The starting design is a nanobody modelled against a DNA/RNA non-specific endonuclease from an unclassified Phenylobacterium.

Target sequence: MATLTAPMLAFGTKADRRQTPPGWQGNGKRFNEARGHLLAKQLGGSGSDPRNLVTLTQRPSNSPEMRSFEDRIKRQVRTGEVVEYSATSLYDRGVLPPSRILLTAFGSRSGPSARIVENPAGKRR

Starting nanobody: QLQLVESGGGLVQAGGSMRLSCAASRNLDGIVVGWHRQAPGKQRELVAKIFDDIPFYADSVKGRFTISRDNTKNTVYLQMNSLKVEDTAVYYCAAFDLGLETSYWGQGTQVTVSS

The nanobody lies across the target's strands and neighbouring loops. Its CDR3 covers the target from Pro112 to Ile116, while its CDR2 reaches target Met1, Leu90, Arg100 and Leu102. Binder Lys49 hydrogen-bonds to target Ser86 and Thr104, and framework His36 and Trp105 rest on target Phe106.

Numbering is sequential along each chain, not by an antibody scheme. Each candidate adds mutations to the parent, the best nanobody so far. Every structure and binding outcome here is computed rather than measured.

Q: In CDR3, Leu100 has no steady partner and Glu101 grazes target Arg115. Is L100E+E101M harmful or helpful to the complex?

A: Very harmful, the prediction says. No reliable pose emerges. Moving the negative charge may weaken an attraction to target Arg115, but such faint contacts hardly explain the loss.

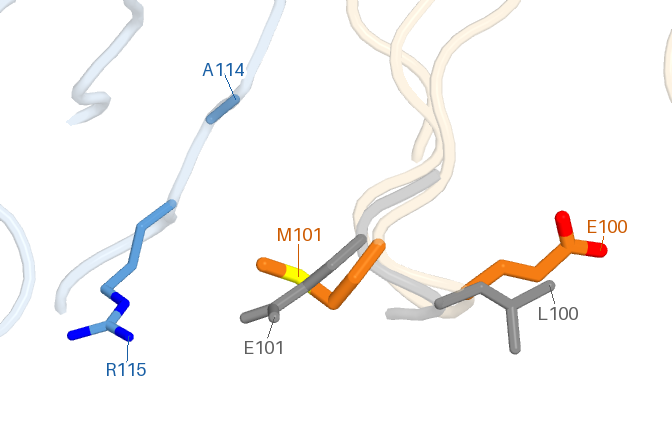
L100E+E101M beside target Ala114 and Arg115, with old side chains gray, new ones orange and target residues blue. Each close-up shows one of several predicted models, with close polar atoms joined by dashes; only those that persist from model to model count as bonds in the text.

Q: Binder Phe56 rests on target Met1, and binder Leu98 on target Ala114, Arg115 and Ile116. Would F56Y+L98Q count as affinity-maturing?

A: No, predicted affinity erodes sharply, and the nanobody's placement becomes uncertain. Polar glutamine may be a poor substitute for leucine against this largely nonpolar stretch.

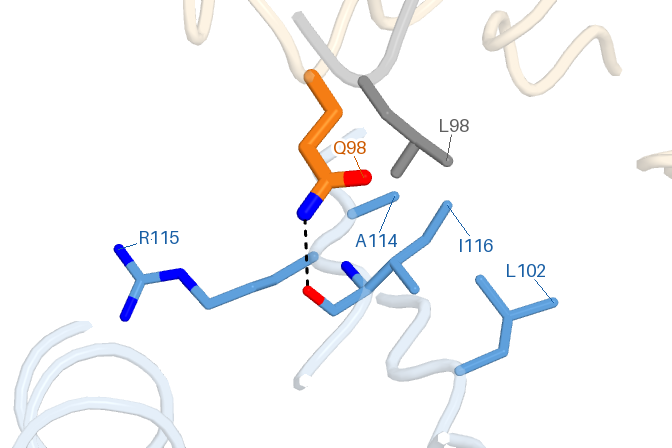
L98Q with target Leu102, Ala114, Arg115 and Ile116.

Q: Is F56V+L98Y, which alters those same contacts with target Met1 and Ala114 to Ile116, bad news for binding?

A: Yes, modelled binding suffers badly, with no convincing pose. Tyrosine may be too bulky for leucine's place, though the shorter valine could also contribute.

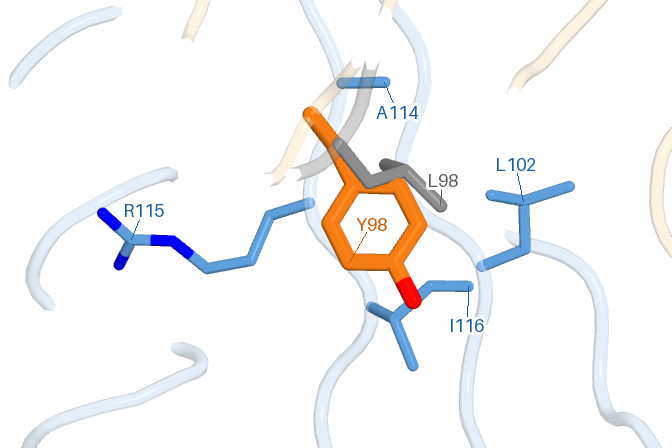
L98Y near target Leu102 and Ala114 to Ile116.

Q: Binder Val32 brushes target Leu102 and Ala114, while binder Phe51 leans on target Leu90 and Leu102. What is the likely effect of V32N+F51M?

A: A large predicted loss in binding. The complex cannot be modelled confidently, perhaps because asparagine brings an unsatisfied amide to a greasy surface.

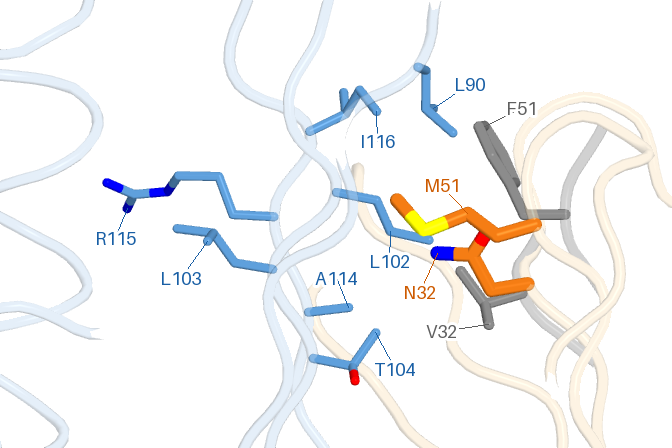
V32N+F51M overlaid on the parent's pose, near target Leu90, Leu102, Thr104 and Ala114.

Q: Binder Asp52 forms a salt bridge with target Arg100, and binder Phe96 covers target Pro112, Ser113 and Ala114. Does D52W+F96Q harm or help the complex?

A: It is predicted to do great harm, leaving no trustworthy pose. Removing both a charge pair and a flat packing surface is a plausible cause.

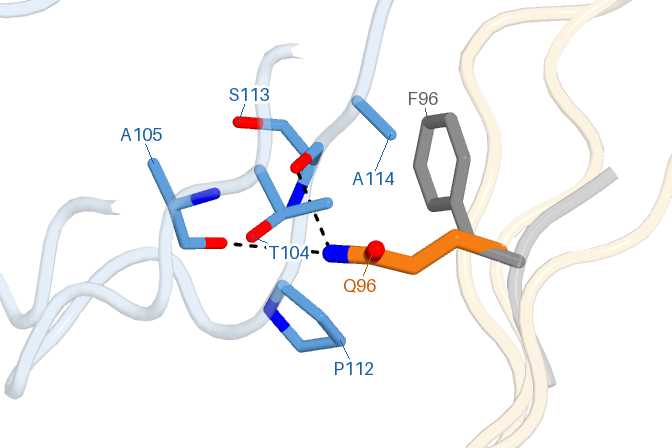
F96Q with target Thr104, Ala105 and Pro112 to Ala114.

Q: Binder Phe96 and Ser103 both touch target Pro112. Would F96Y+S103W mature affinity?

A: No, computed affinity falls steeply, and the pose is unresolved. Tyrosine adds only a hydroxyl, so crowding by the much larger tryptophan seems the likelier problem.

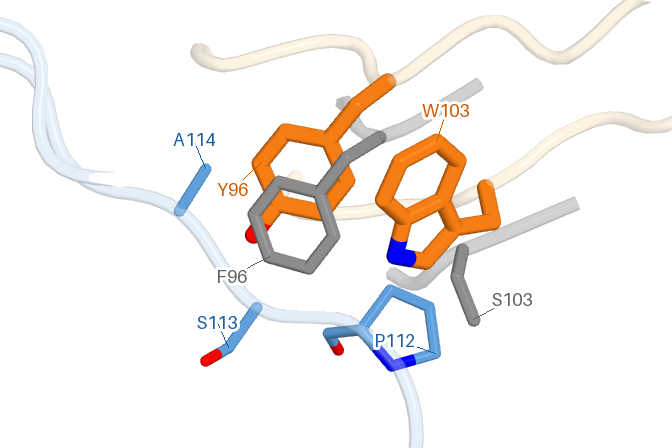
F96Y+S103W beside target Pro112, Ser113 and Ala114.

Q: In CDR2, Phe51 meets target Leu90 and Leu102, and its neighbour Asp52 pairs with target Arg100. Does F51L+D52N spell trouble?

A: Yes, predicted binding suffers greatly, with no dependable placement. A smaller hydrophobe and a neutralized charge may together loosen this edge of the interface.

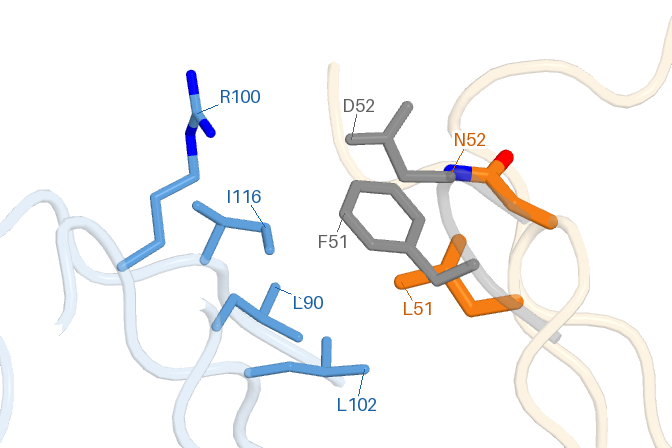
F51L+D52N with target Leu90, Arg100, Leu102 and Ile116.

Q: Binder Val32 skims target Leu102 and Ala114, and binder Phe56 contacts target Met1. What is V32A+F56Y likely to do?

A: A large loss in binding is expected, and the pose is uncertain. Alanine may leave a gap, or tyrosine's hydroxyl may find no partner.

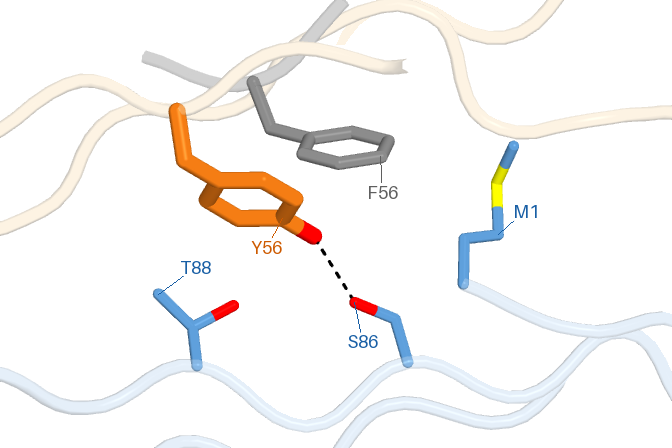
F56Y near target Met1, Ser86 and Thr88.

Q: Binder Phe96 lies along target Pro112 to Ala114, and binder Glu101 just reaches target Arg115. Is F96Q+E101D harmful or helpful?

A: Severely harmful in the model, which finds no clear pose. Both candidates carrying F96Q lose, suggesting the ring matters, although neither tests it alone.

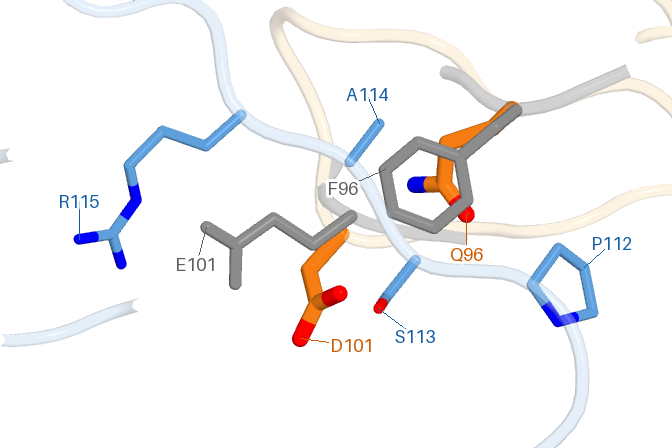
F96Q+E101D alongside target Pro112 to Arg115.

Q: Binder Phe56 sits against target Met1, while binder Gly99 makes no lasting contact. Would F56D+G99D be an affinity-maturing change?

A: Yes, predicted affinity rises greatly, and this candidate becomes the parent. Binder Asp56 still touches target Met1, and binder Asp99 has no steady partner. Binder Lys49 loses its hydrogen bond to target Thr104, and binder Ile54 leaves target Leu90.

These contacts do not explain the gain. Added negative charge may suit this arginine-rich target, or a small polar group may fit position 56 better than a ring.

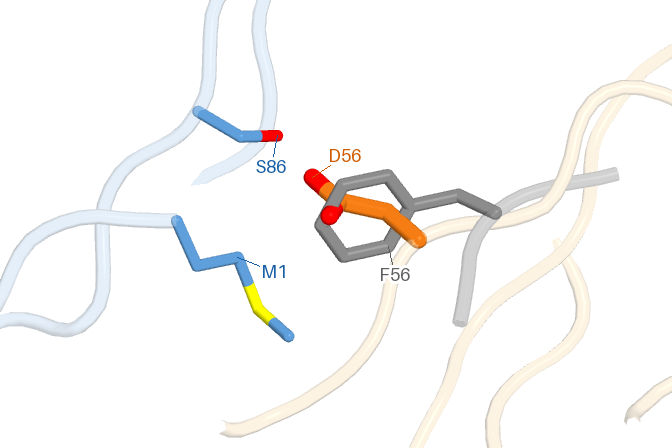
F56D beside target Met1 and Ser86.

Q: Neither Gly30 in CDR1 nor Pro55 in CDR2 touches the target consistently. Is G30M+P55T bad news for binding?

A: No, good news: predicted binding rises, and both mutations join the parent. Binder Met30 reaches target Ile116, while binder Thr55 has no steady contact. Binder Val32 and Leu46 now meet target Phe106, and binder Lys49 regains its bond to target Thr104.

In exchange, binder Phe51, Asp52 and Leu98 part from target Leu90, Arg100 and Leu102, respectively. The new hydrophobic packing probably outweighs these losses, though replacing proline may also let CDR2 settle differently.

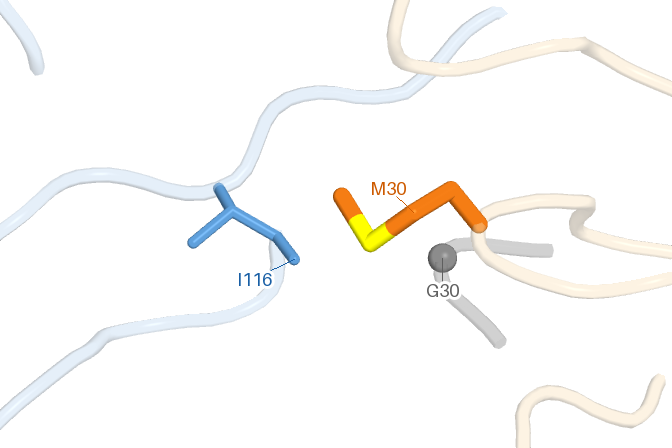
G30M next to target Ile116.

Q: Binder Phe96 still covers target Pro112 to Ala114, and binder Thr102 has no regular partner. What is the likely effect of F96Y+T102R?

A: No real change is predicted, so the parent stays. Binder Tyr96 keeps the same contacts, and binder Arg102 gains none. The hydroxyl seems tolerated, which casts more suspicion on tryptophan in F96Y+S103W, although that parent differs.

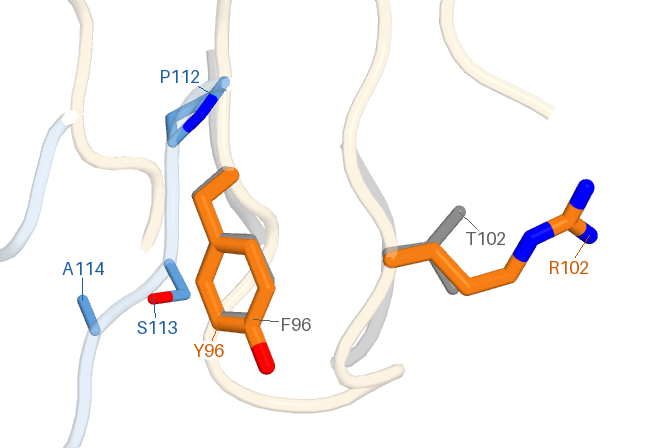
F96Y+T102R with target Pro112, Ser113 and Ala114.

Q: Binder Met30 touches target Ile116, and binder Leu98 spans target Ala114 to Ile116. Does M30I+L98E help or harm the complex?

A: The predicted harm is large, with no credible pose. Despite nearby target Arg115, glutamate probably cannot replace leucine's packing, and branched isoleucine may lack methionine's reach.

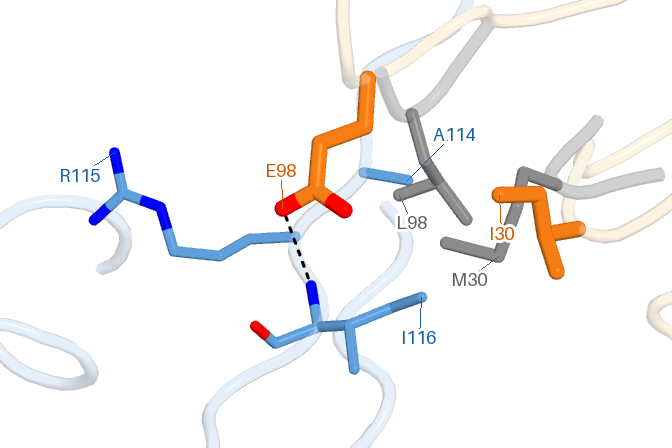
M30I+L98E near target Ala114, Arg115 and Ile116.

Q: Binder Phe51 now rests on target Leu102 and Ile116, and binder Ser103 on target Pro112. Would F51A+S103W mature affinity?

A: No, modelled affinity erodes heavily, and no firm pose remains. Tryptophan may again crowd the site, while alanine gives up most of the ring's hydrophobic surface.

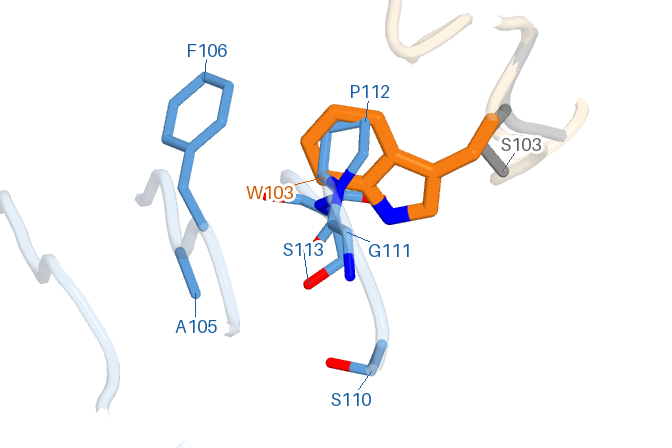
S103W overlaid on the parent's pose, near target Phe106 and Ser110 to Ser113.

Q: Binder Met30 and Asp56 contact target Ile116 and Met1, respectively. Is M30G+D56F, which restores two starting residues, bad news?

A: Yes, computed binding suffers badly. Binder Gly30 loses target Ile116, and binder Phe56 touches target Met1 and Ser86. Binder Val32 slips off target Thr104 and Phe106, and binder Leu46 off target Glu84. That lost packing apparently outweighs a new salt bridge from binder Glu101 to target Arg115 and contact between binder Trp105 and target Phe106.

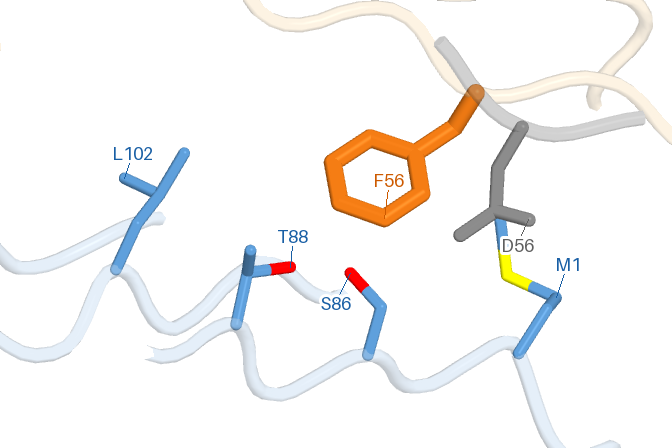
D56F with target Met1, Ser86, Thr88 and Leu102.

Q: Binder Leu98 lies against target Ala114 to Ile116, and binder Ser103 against target Pro112. What should we expect from L98P+S103M?

A: A large predicted loss in binding, without a reliable pose. Proline may distort CDR3 while removing leucine's reach, and methionine may overfill serine's space.

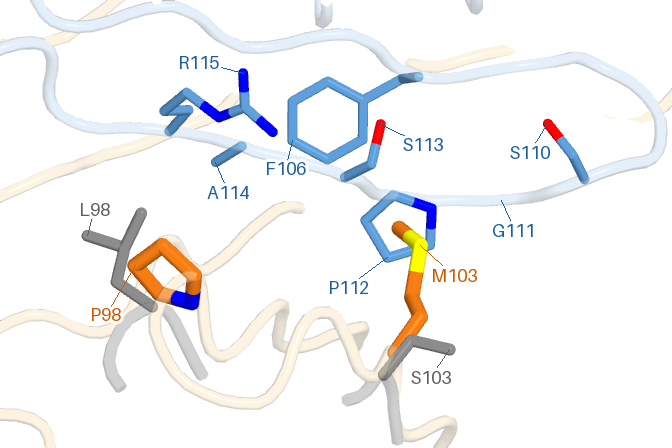
L98P+S103M overlaid on the parent's pose, near target Phe106 and Ser110 to Arg115.

Q: Binder Phe51 contacts target Leu102 and Ile116, while binder Ala95 grazes target Pro112. Is F51K+A95I harmful or helpful?

A: Neither; the prediction is roughly neutral, and the parent stays. Binder Lys51 keeps only target Leu102, and binder Ile95 still grazes target Pro112. Binder Met30 and Val32 lose target Ile116 and Thr104, respectively. Lysine's carbon chain may partly stand in for the ring.

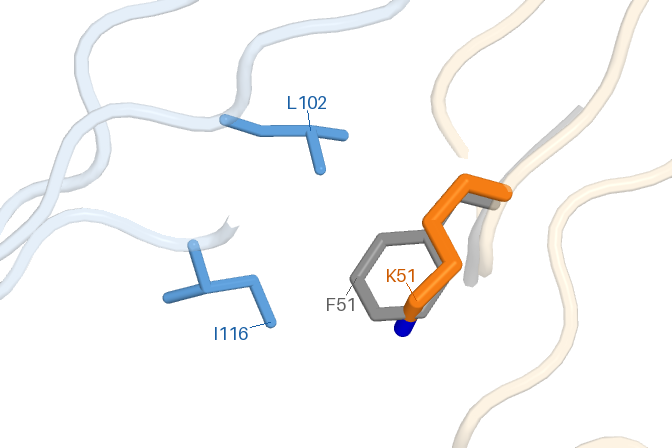
F51K beside target Leu102 and Ile116.

Q: Binder Asp56 touches target Met1, which binder Tyr57 only brushes. Would D56F+Y57G count as affinity-maturing?

A: No, predicted affinity drops sharply. Binder Phe56 keeps target Met1, but binder Gly57 has no steady contact. Binder Met30, Val32 and Ala94 lose target Ile116, Phe106 and Pro112, respectively. The larger ring or a floppier CDR2 may shift the whole nanobody.

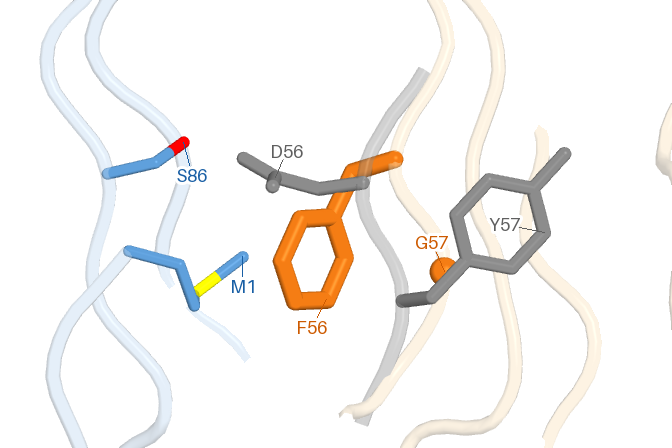
D56F+Y57G near target Met1 and Ser86.

Q: With binder Phe51 on target Leu102 and Ile116, and binder Asp56 on target Met1, is F51L+D56W bad news?

A: Yes, modelled binding suffers greatly. Binder Leu51 and Trp56 both touch target Leu102, the new tryptophan hydrogen-bonds to target Thr88, and binder Trp105 gains target Phe106. Yet binder Val32 loses target Thr104 and Phe106, and binder Leu46 loses target Glu84. As with M30G+D56F, bulk at 56 may buy local contacts at the expense of central packing.

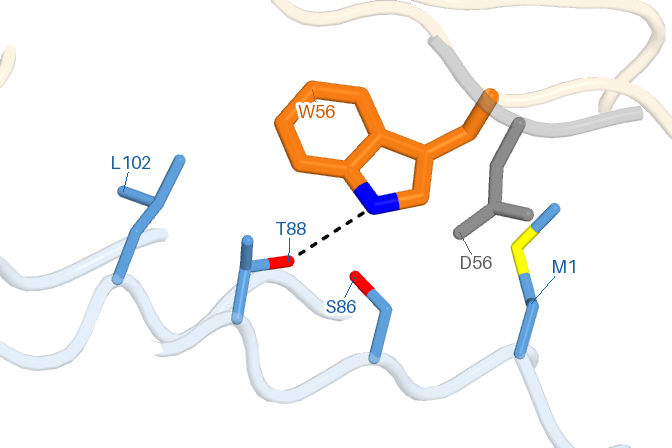
D56W with target Met1, Ser86, Thr88 and Leu102.

The best design overall carries G30M+P55T+F56D+G99D. It is predicted to bind far better than the start, with moderate confidence in its interface.

Final nanobody: QLQLVESGGGLVQAGGSMRLSCAASRNLDMIVVGWHRQAPGKQRELVAKIFDDITDYADSVKGRFTISRDNTKNTVYLQMNSLKVEDTAVYYCAAFDLDLETSYWGQGTQVTVSS

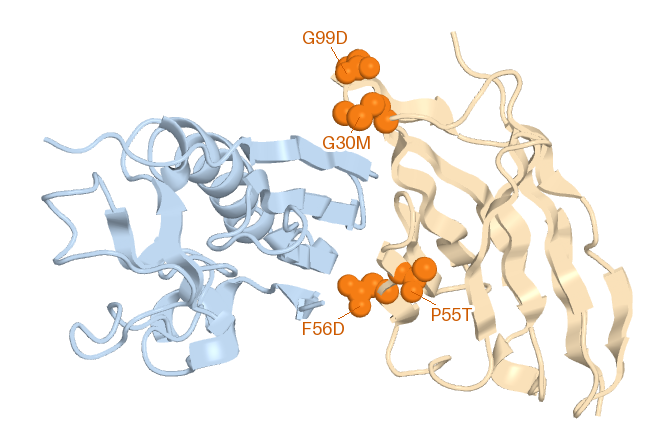
The final complex, with the target pale blue, the binder pale orange and side chains differing from the start as orange spheres.

The predictions favor a binder that covers the target's strands with nonpolar side chains. That means leucine at binder position 98 along target Ala114 to Ile116, phenylalanine or tyrosine at 96 over target Pro112, valine at 32 against target Thr104 and Phe106, and probably methionine at 30 reaching target Ile116. Binder Lys49 supplies hydrogen bonds to target Ser86 and Thr104, supported by packing from framework His36, Leu46 and Trp105, though no candidate varies these four.

They also favor small residues at two binder positions: aspartate at 56 and serine at 103. Binder position 51 accepts phenylalanine or, alongside A95I, lysine. Because the mutations come in pairs, each preference is an inference. The changes to avoid appear to be aromatic rings at 56, bulk at 103, glutamine at 96, a smaller or polar residue at 32, and polar, charged, aromatic or proline replacements at 98.